Student: The starting design is a nanobody, numbered sequentially along its chain: QVQLVESGGGSVQAGGSLRLSCAASGNISKYALVGWFRQAPGKEREGVAALYTRIRLTYYADSVKGRFTVSLDNAKNTVYLQMNSLKPEDTALYYCAAISFGDFDTDDLVGGMNYWGQGTQVTVSA

Its target is the HTH-type transcriptional regulator sinR from Pseudomonadota, numbered likewise: MKISRMKSLTKKFGHRIKYLRTMRGYSQEQFAEKCGFARTYMSRIETGGANPSLIALEVLATALEVSLSQLLNFEEKDSESKP

In silico complex, binder last:
Amino acid sequence: MKISRMKSLTKKFGHRIKYLRTMRGYSQEQFAEKCGFARTYMSRIETGGANPSLIALEVLATALEVSLSQLLNFEEKDSESKP
Amino acid sequence: QVQLVESGGGSVQAGGSLRLSCAASGNISKYALVGWFRQAPGKEREGVAALYTRIRLTYYADSVKGRFTVSLDNAKNTVYLQMNSLKPEDTALYYCAAISFGDFDTDDLVGGMNYWGQGTQVTVSA
């Protein structure tokens, strides 16, 4: 079974993670360390190359100090303007 | 080389309490996750509780939730498992385990542990 739909979802999630991390001033490396993730795993998350487990989502949400629903809120607007 | 040493096991009557300790060589906070596992005679090893050292997140097996508490003392390089309201079915060899960093593409968070202690026996009599 192909998982092309999953890759679209994981790319959207990866962009959400990068957005939340950078808004808080974390480098990717600093954030990976805070989460206890391998640096390469964090990179795969942000590029959409990883499919994080529910446990990993809880770690990410906790480290970003947001609820799980706030973490996954990437289908709704995040009050952004386009150039 | 990482060494984890468990202590605090022993025999206790049902309803009693024990506190297990897991002392690490070096700085325990360099491990992202520290967990407690147990293995009863004739059974497979199971996860009991886990603690993240750098964020406030803990996990418990349903069978121990509300009775067991995992905690970290950074100054002593030690993770504790406080076991209250002990039952005969809690009888097992208890292990401490840790991992420095993980790849969590699955829900097998505790199954990916890289460093293990030798275990400490807990026996709960009726």

How do they fit together?

Tutor: The binder's CDR2 lies against target helices, around K34 and from I55 to A63. CDR3 follows the target's G36 to A38 loop and reaches Y41, R44 and S53. These structures and all binding effects, however believable, are computed rather than measured.

Student: The first candidate has I to V at position 55 and Y to F at position 59. Binder I55 rests on target K34, V59, T62 and A63, while Y59 touches target I55 and hydrogen-bonds to E58. What happens?

Tutor: Predicted binding is reduced, so the starting design stays. No reliable pose emerges, and neither mutation can be blamed alone.

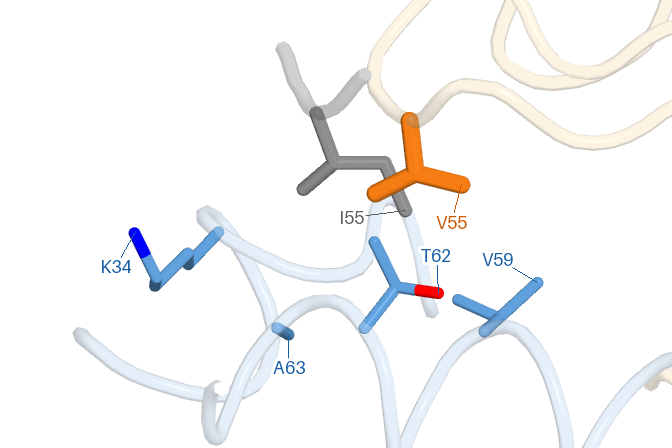
I to V at position 55 is shown by target K34, V59, T62 and A63, with the old side chain gray, the new orange and the target blue. These views use one predicted model apiece and draw its polar contacts as dashes; only those that persist from model to model count as bonds in the text.

Student: What about Y to F at position 52, where the tyrosine leans on target V59?

Tutor: Computed binding goes up, making this the best design so far. The ring still meets V59, and this nonpolar spot probably suits it better without a hydroxyl.

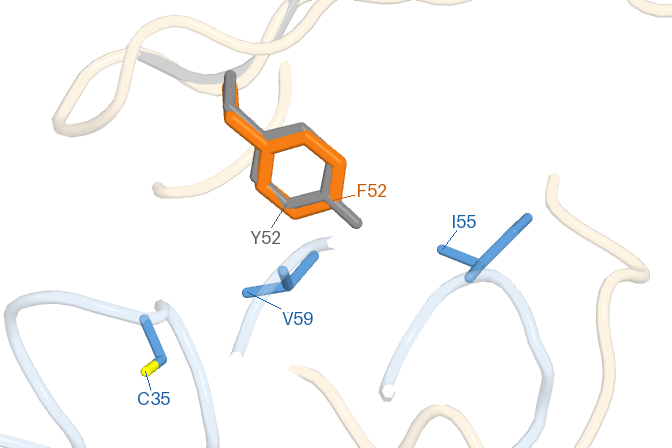
Y to F at position 52 appears beside target C35, I55 and V59.

Student: Next come G to I at position 102 and F to E at position 104. The glycine's backbone bonds to target G36 and A38. The phenylalanine touches target F37 and A56, with backbone bonds to Y41 and S53.

Tutor: The pair is predicted to be advantageous, and both carry forward. I102 keeps the backbone bonds and covers target F37, while E104 only grazes Y41 and R44. Binder D105 gains target A50 and N51, and binder D103 loses Y41 and its salt bridge to R44. Isoleucine may take over the phenylalanine's nonpolar role, but the credit cannot be divided.

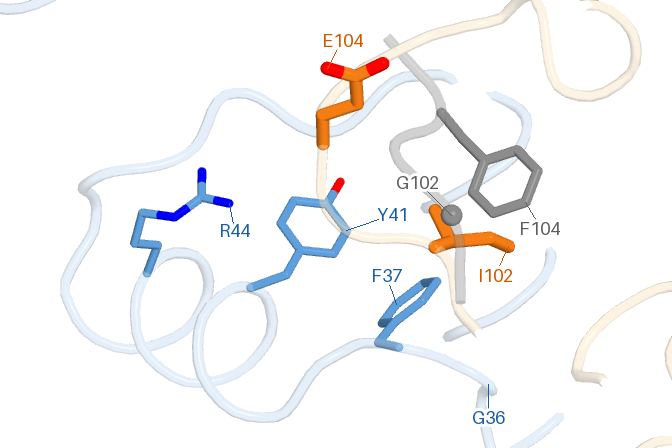
G to I at position 102 and F to E at position 104 appear by target G36, F37, Y41 and R44, with the old binder overlaid on the new pose.

Student: And A to Q at position 32? That CDR1 alanine sits against target G36.

Tutor: Predicted affinity is far lower, so alanine stays. There is no dependable pose, but glutamine may be too long to fit so near the target's backbone.

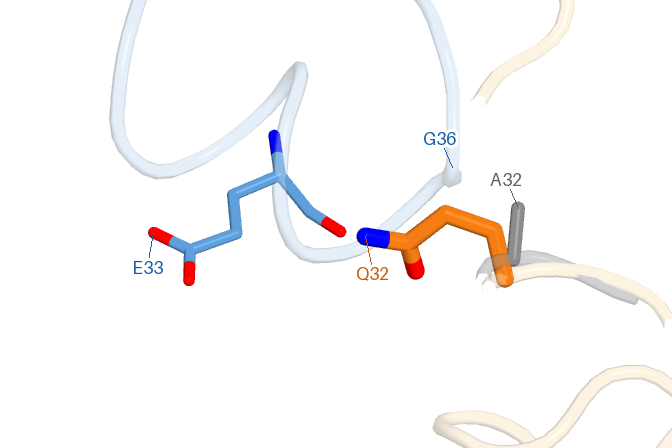
A to Q at position 32 is drawn with target E33 and G36.

Student: How does D to S at position 103 fare? The aspartate's backbone now bonds to target R44.

Tutor: Predicted binding is improved, giving a new best design so far. Serine only brushes target Y41, but binder E104 now forms a salt bridge with R44 and lies against Y41 and A50, as binder D105 loses contacts there. Removing a neighboring negative charge may free the glutamate to pair with the arginine.

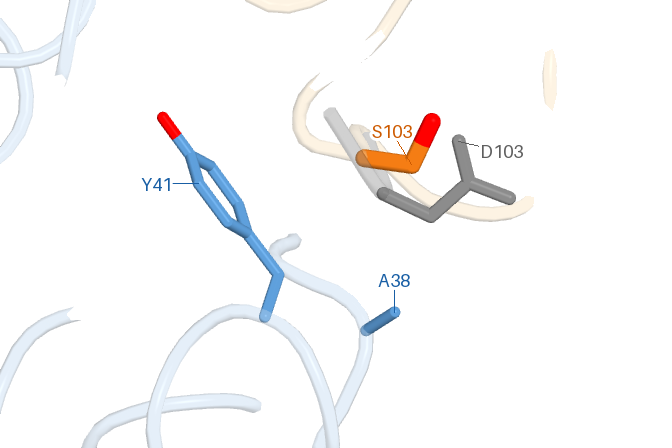
D to S at position 103 is shown near target A38 and Y41.

Student: Take R to Y at position 54 with L to Y at position 57. The arginine bonds to the backbone of target E33, and the leucine contacts target E58 and V59.

Tutor: That candidate is a much poorer predicted binder and is dropped. Without a trustworthy pose, contacts cannot say which tyrosine is responsible.

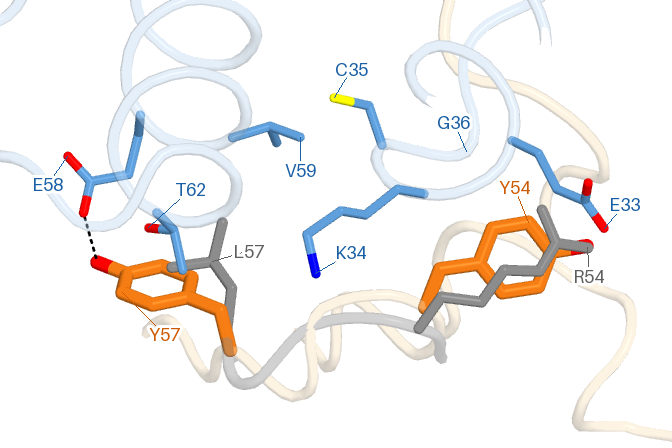
R to Y at position 54 and L to Y at position 57 appear with target E33, K34, E58 and V59.

Student: What of N to A at position 114, which has no stable target contact?

Tutor: Predicted binding is essentially unchanged, and asparagine stays. Alanine makes no lasting contact either, which probably explains it.

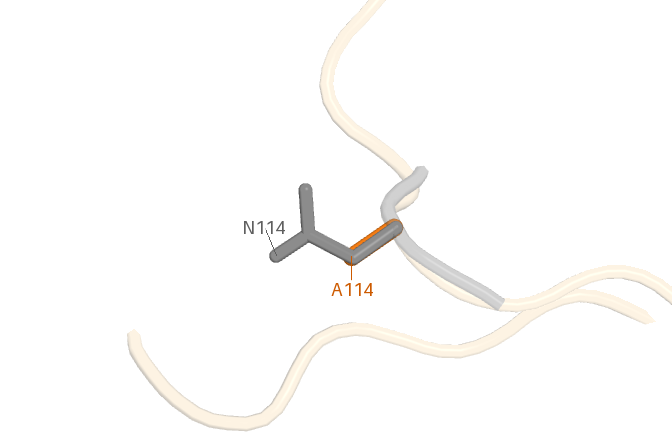
N to A at position 114 is shown with no target residue close enough to draw.

Student: Suppose the leucine on target E58 and V59 changes alone, L to F at position 57?

Tutor: Computed binding goes down sharply, so leucine remains. The ring touches the same residues, but binder Y59 loses its hydrogen bond to E58. The extra bulk may unsettle the fit against this helix.

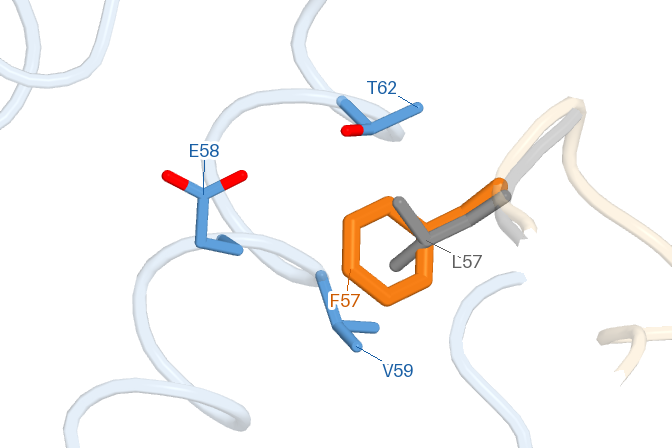
L to F at position 57 appears against target E58, V59 and T62.

Student: Another candidate combines R to G at position 56 and D to L at position 108. The arginine just skims target T62, and the aspartate target S53 and I55.

Tutor: The pair is predicted to be tolerated, but is not adopted. G56 has no stable contact, and L108 settles on target I55. Binder E104 loses its bond to N51 and binder D107 loses Y41, so gains and losses may cancel.

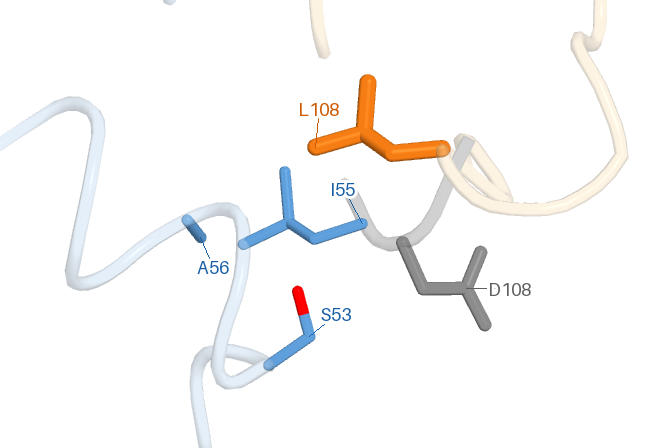
D to L at position 108 is drawn beside target S53, I55 and A56.

Student: What about E to V at position 104? The glutamate pairs with target R44, touches Y41 and A50, and bonds to the backbone of N51.

Tutor: Predicted affinity is lower, and glutamate stays. Valine hardly reaches Y41, and binder D107 loses its hold there, although binder S103 and D105 gain hydrogen bonds. These apparently cannot replace what the glutamate provides.

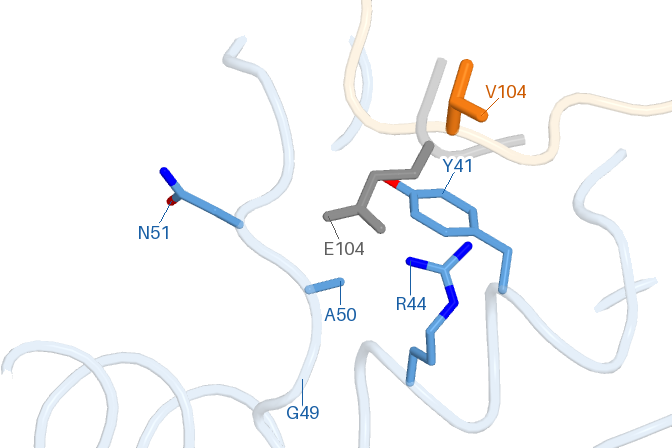
E to V at position 104 is shown with target Y41, R44, A50 and N51.

Student: Then I to Y at position 102 with S to T at position 103? The isoleucine covers target F37 and has backbone bonds to G36 and A38, while the serine grazes Y41.

Tutor: Together they are predicted to be damaging, and neither is kept. Y102 retains those contacts and adds target Y41, A56 and a bond to S53, while T103 brushes A38 and Y41. However, binder E104 and D107 both lose hydrogen bonds, so the new contacts may come at their expense.

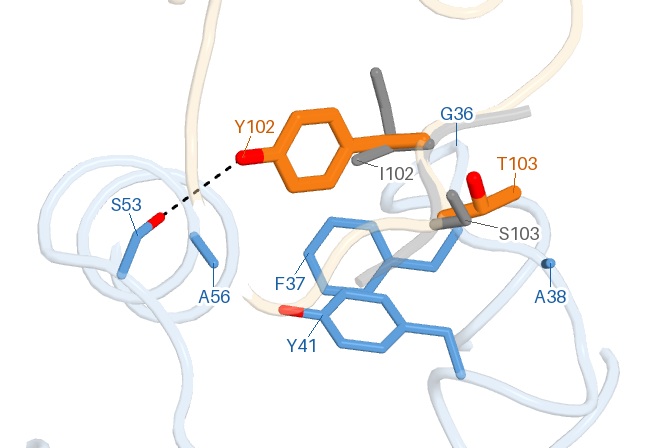
I to Y at position 102 and S to T at position 103 appear among target F37, A38, Y41, S53 and A56.

Student: And F to V at position 52, where the ring meets target V59?

Tutor: This is a poorer predicted binder, so phenylalanine remains. Valine still touches V59, but probably fills the space less fully.

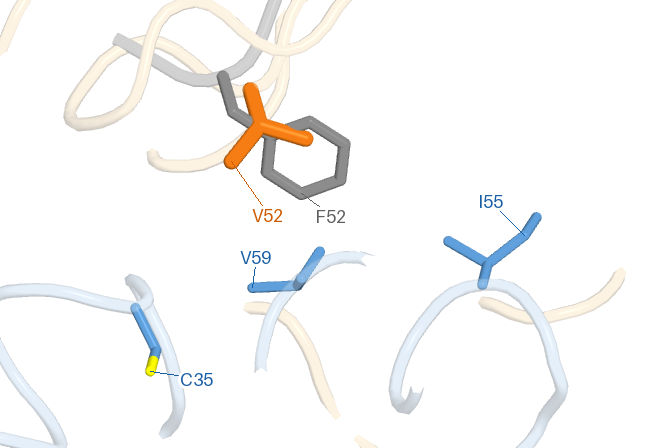
F to V at position 52 is drawn near target C35, I55 and V59.

Student: Binder F101 lies on target F37 and A38. What does F to Q at position 101 do?

Tutor: Computed binding holds about level, and the mutation is left out. Glutamine keeps A38 but loses F37, while binder F52 gains target I55. A ring seems dispensable here.

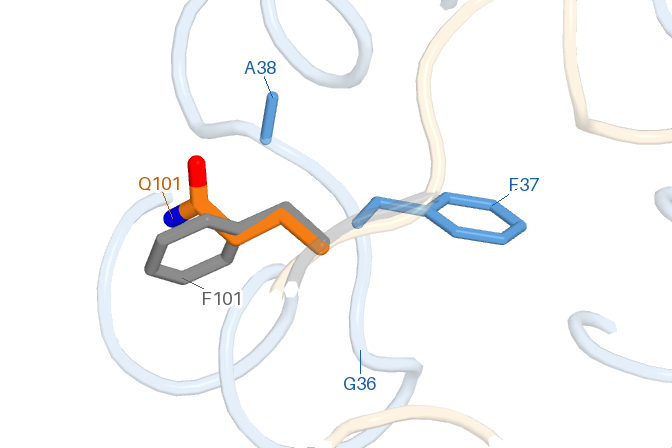
F to Q at position 101 appears alongside target G36, F37 and A38.

Student: How about E to I at position 104, replacing the partner of target R44, Y41, A50 and N51?

Tutor: Predicted binding is reduced, so glutamate is retained. Isoleucine only skims Y41, which binder D105 takes over from D107. Like valine, it has no charge to offer R44, a likely reason.

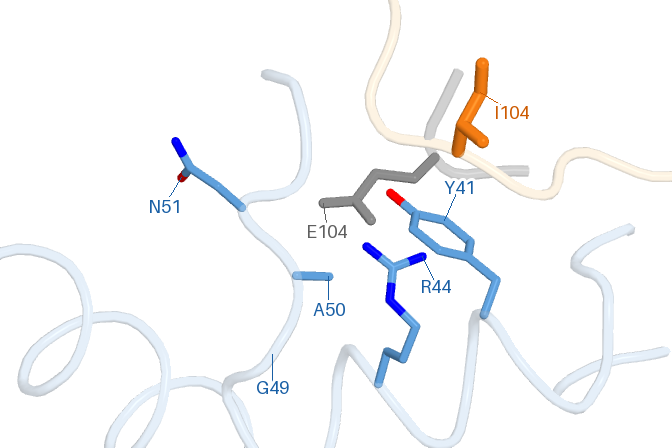
E to I at position 104 is shown by target Y41, R44, A50 and N51.

Student: And E to Y at position 104, starting from those same contacts?

Tutor: Computed binding goes down, and the candidate is set aside. Tyrosine makes only glancing contact with target Y41 and R44, and binder D105 again replaces D107 on Y41. A hydroxyl seems no substitute for a carboxylate.

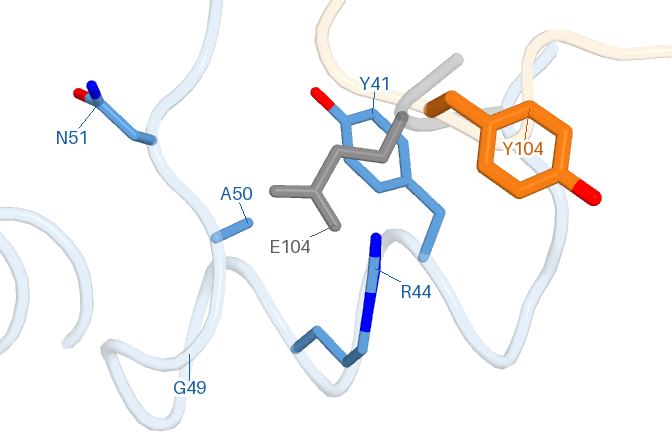
E to Y at position 104 appears with target Y41, R44, A50 and N51.

Student: What follows from L to V at position 57, the leucine on target E58 and V59?

Tutor: Predicted affinity is lower, so leucine stays. Valine touches target T62 instead, and binder F52 gains target I55. Since phenylalanine also fares poorly, the site appears to favor leucine's size and shape.

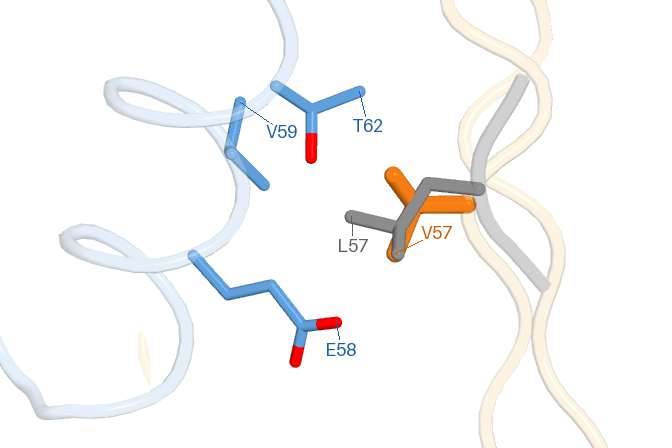
L to V at position 57 is drawn with target E58, V59 and T62.

Student: Consider L to W at position 57 with F to L at position 101. The old leucine touches target E58 and V59, and the phenylalanine F37 and A38.

Tutor: They are predicted to be severely damaging and are discarded. L101 keeps its contacts, but W57 loses V59, binder I55 loses K34, and binder Y59 loses its bond to E58. Tryptophan's bulk is the likelier cause, though it is not isolated here.

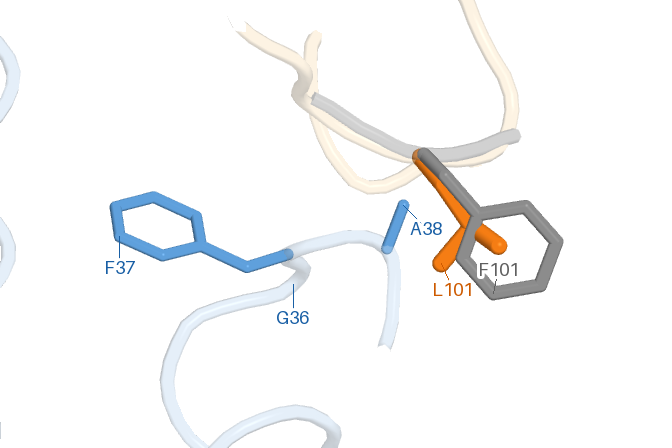
F to L at position 101 is shown beside target G36, F37 and A38.

Student: What about E to V at position 104 with D to Y at position 107? The glutamate engages target R44, Y41, A50 and N51. The aspartate hydrogen-bonds to target Y41 and S53 and touches A56.

Tutor: The result is a poorer predicted binder and is not kept. V104 grazes Y41 and R44, Y107 merely rests on S53, and binder L109 loses target I55. Lost polar contacts probably matter, but valine is already unfavorable alone, so the tyrosine's share is unclear.

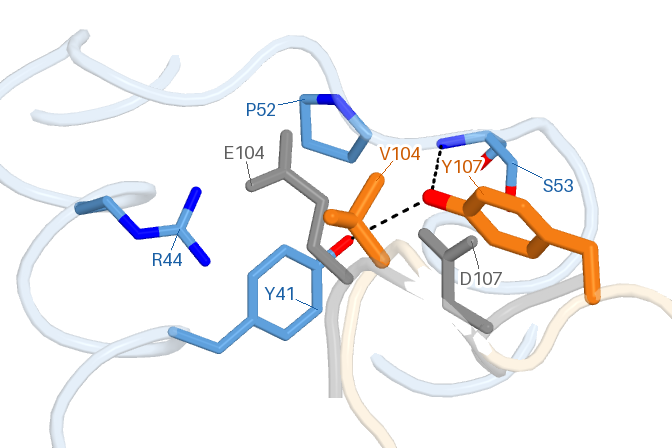
E to V at position 104 and D to Y at position 107 appear by target Y41, R44, P52 and S53, with the old binder overlaid on the new pose.

Student: And Y to F at position 59 alone? The tyrosine touches target I55 and bonds to E58.

Tutor: Predicted binding is about the same, and tyrosine stays. The ring still meets target I55, so the hydrogen bond seems to add little. That points toward the valine at binder position 55, or the combination, as the first candidate's problem.

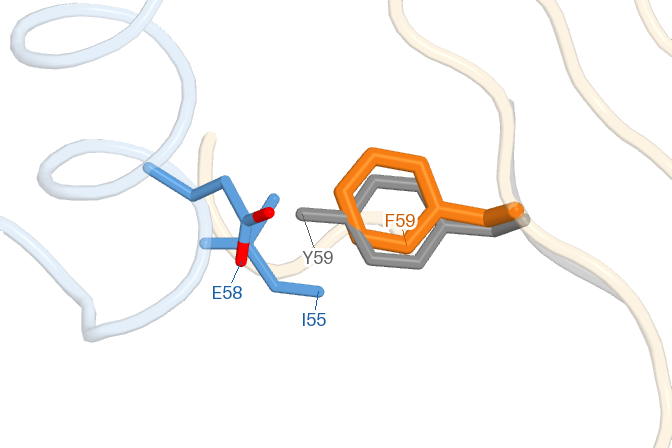
Y to F at position 59 is drawn with target I55 and E58.

Student: Which design is best overall?

Tutor: It carries Y to F at position 52, G to I at position 102, D to S at position 103 and F to E at position 104: QVQLVESGGGSVQAGGSLRLSCAASGNISKYALVGWFRQAPGKEREGVAALFTRIRLTYYADSVKGRFTVSLDNAKNTVYLQMNSLKPEDTALYYCAAISFISEDTDDLVGGMNYWGQGTQVTVSA

Its predicted binding is far better than the starting design's, with moderate confidence in the modelled interface.

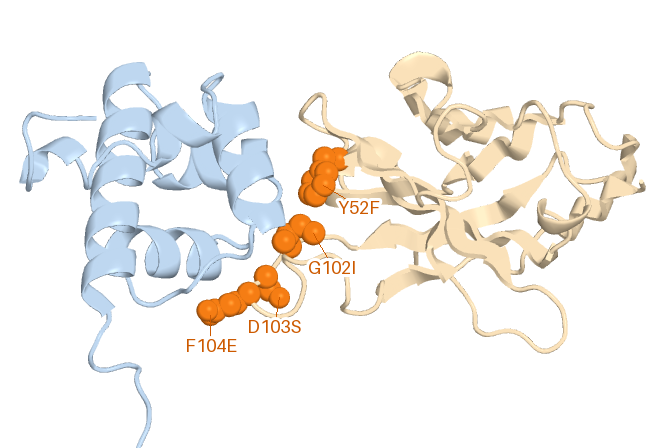
The whole final complex shows the target pale blue, the binder pale orange and side chains that differ from the start as orange spheres.

Student: So what does this target want from a binder?

Tutor: The predictions favor nonpolar CDR2 side chains fitted to the target's helices: phenylalanine at 52, leucine at 57 and probably isoleucine at 55, with either tyrosine or phenylalanine at 59. In CDR3 they favor isoleucine at 102 over target F37, and small, neutral serine at 103 beside a glutamate at 104 that pairs with target R44. Binder D107 supplies hydrogen bonds to target Y41 and S53, while binder positions 56, 101, 108 and 114 look more forgiving. The predictions argue against enlarging the alanine at 32, shrinking 52 or 57, putting an aromatic ring at 57, or trading the glutamate at 104 for a nonpolar or aromatic residue.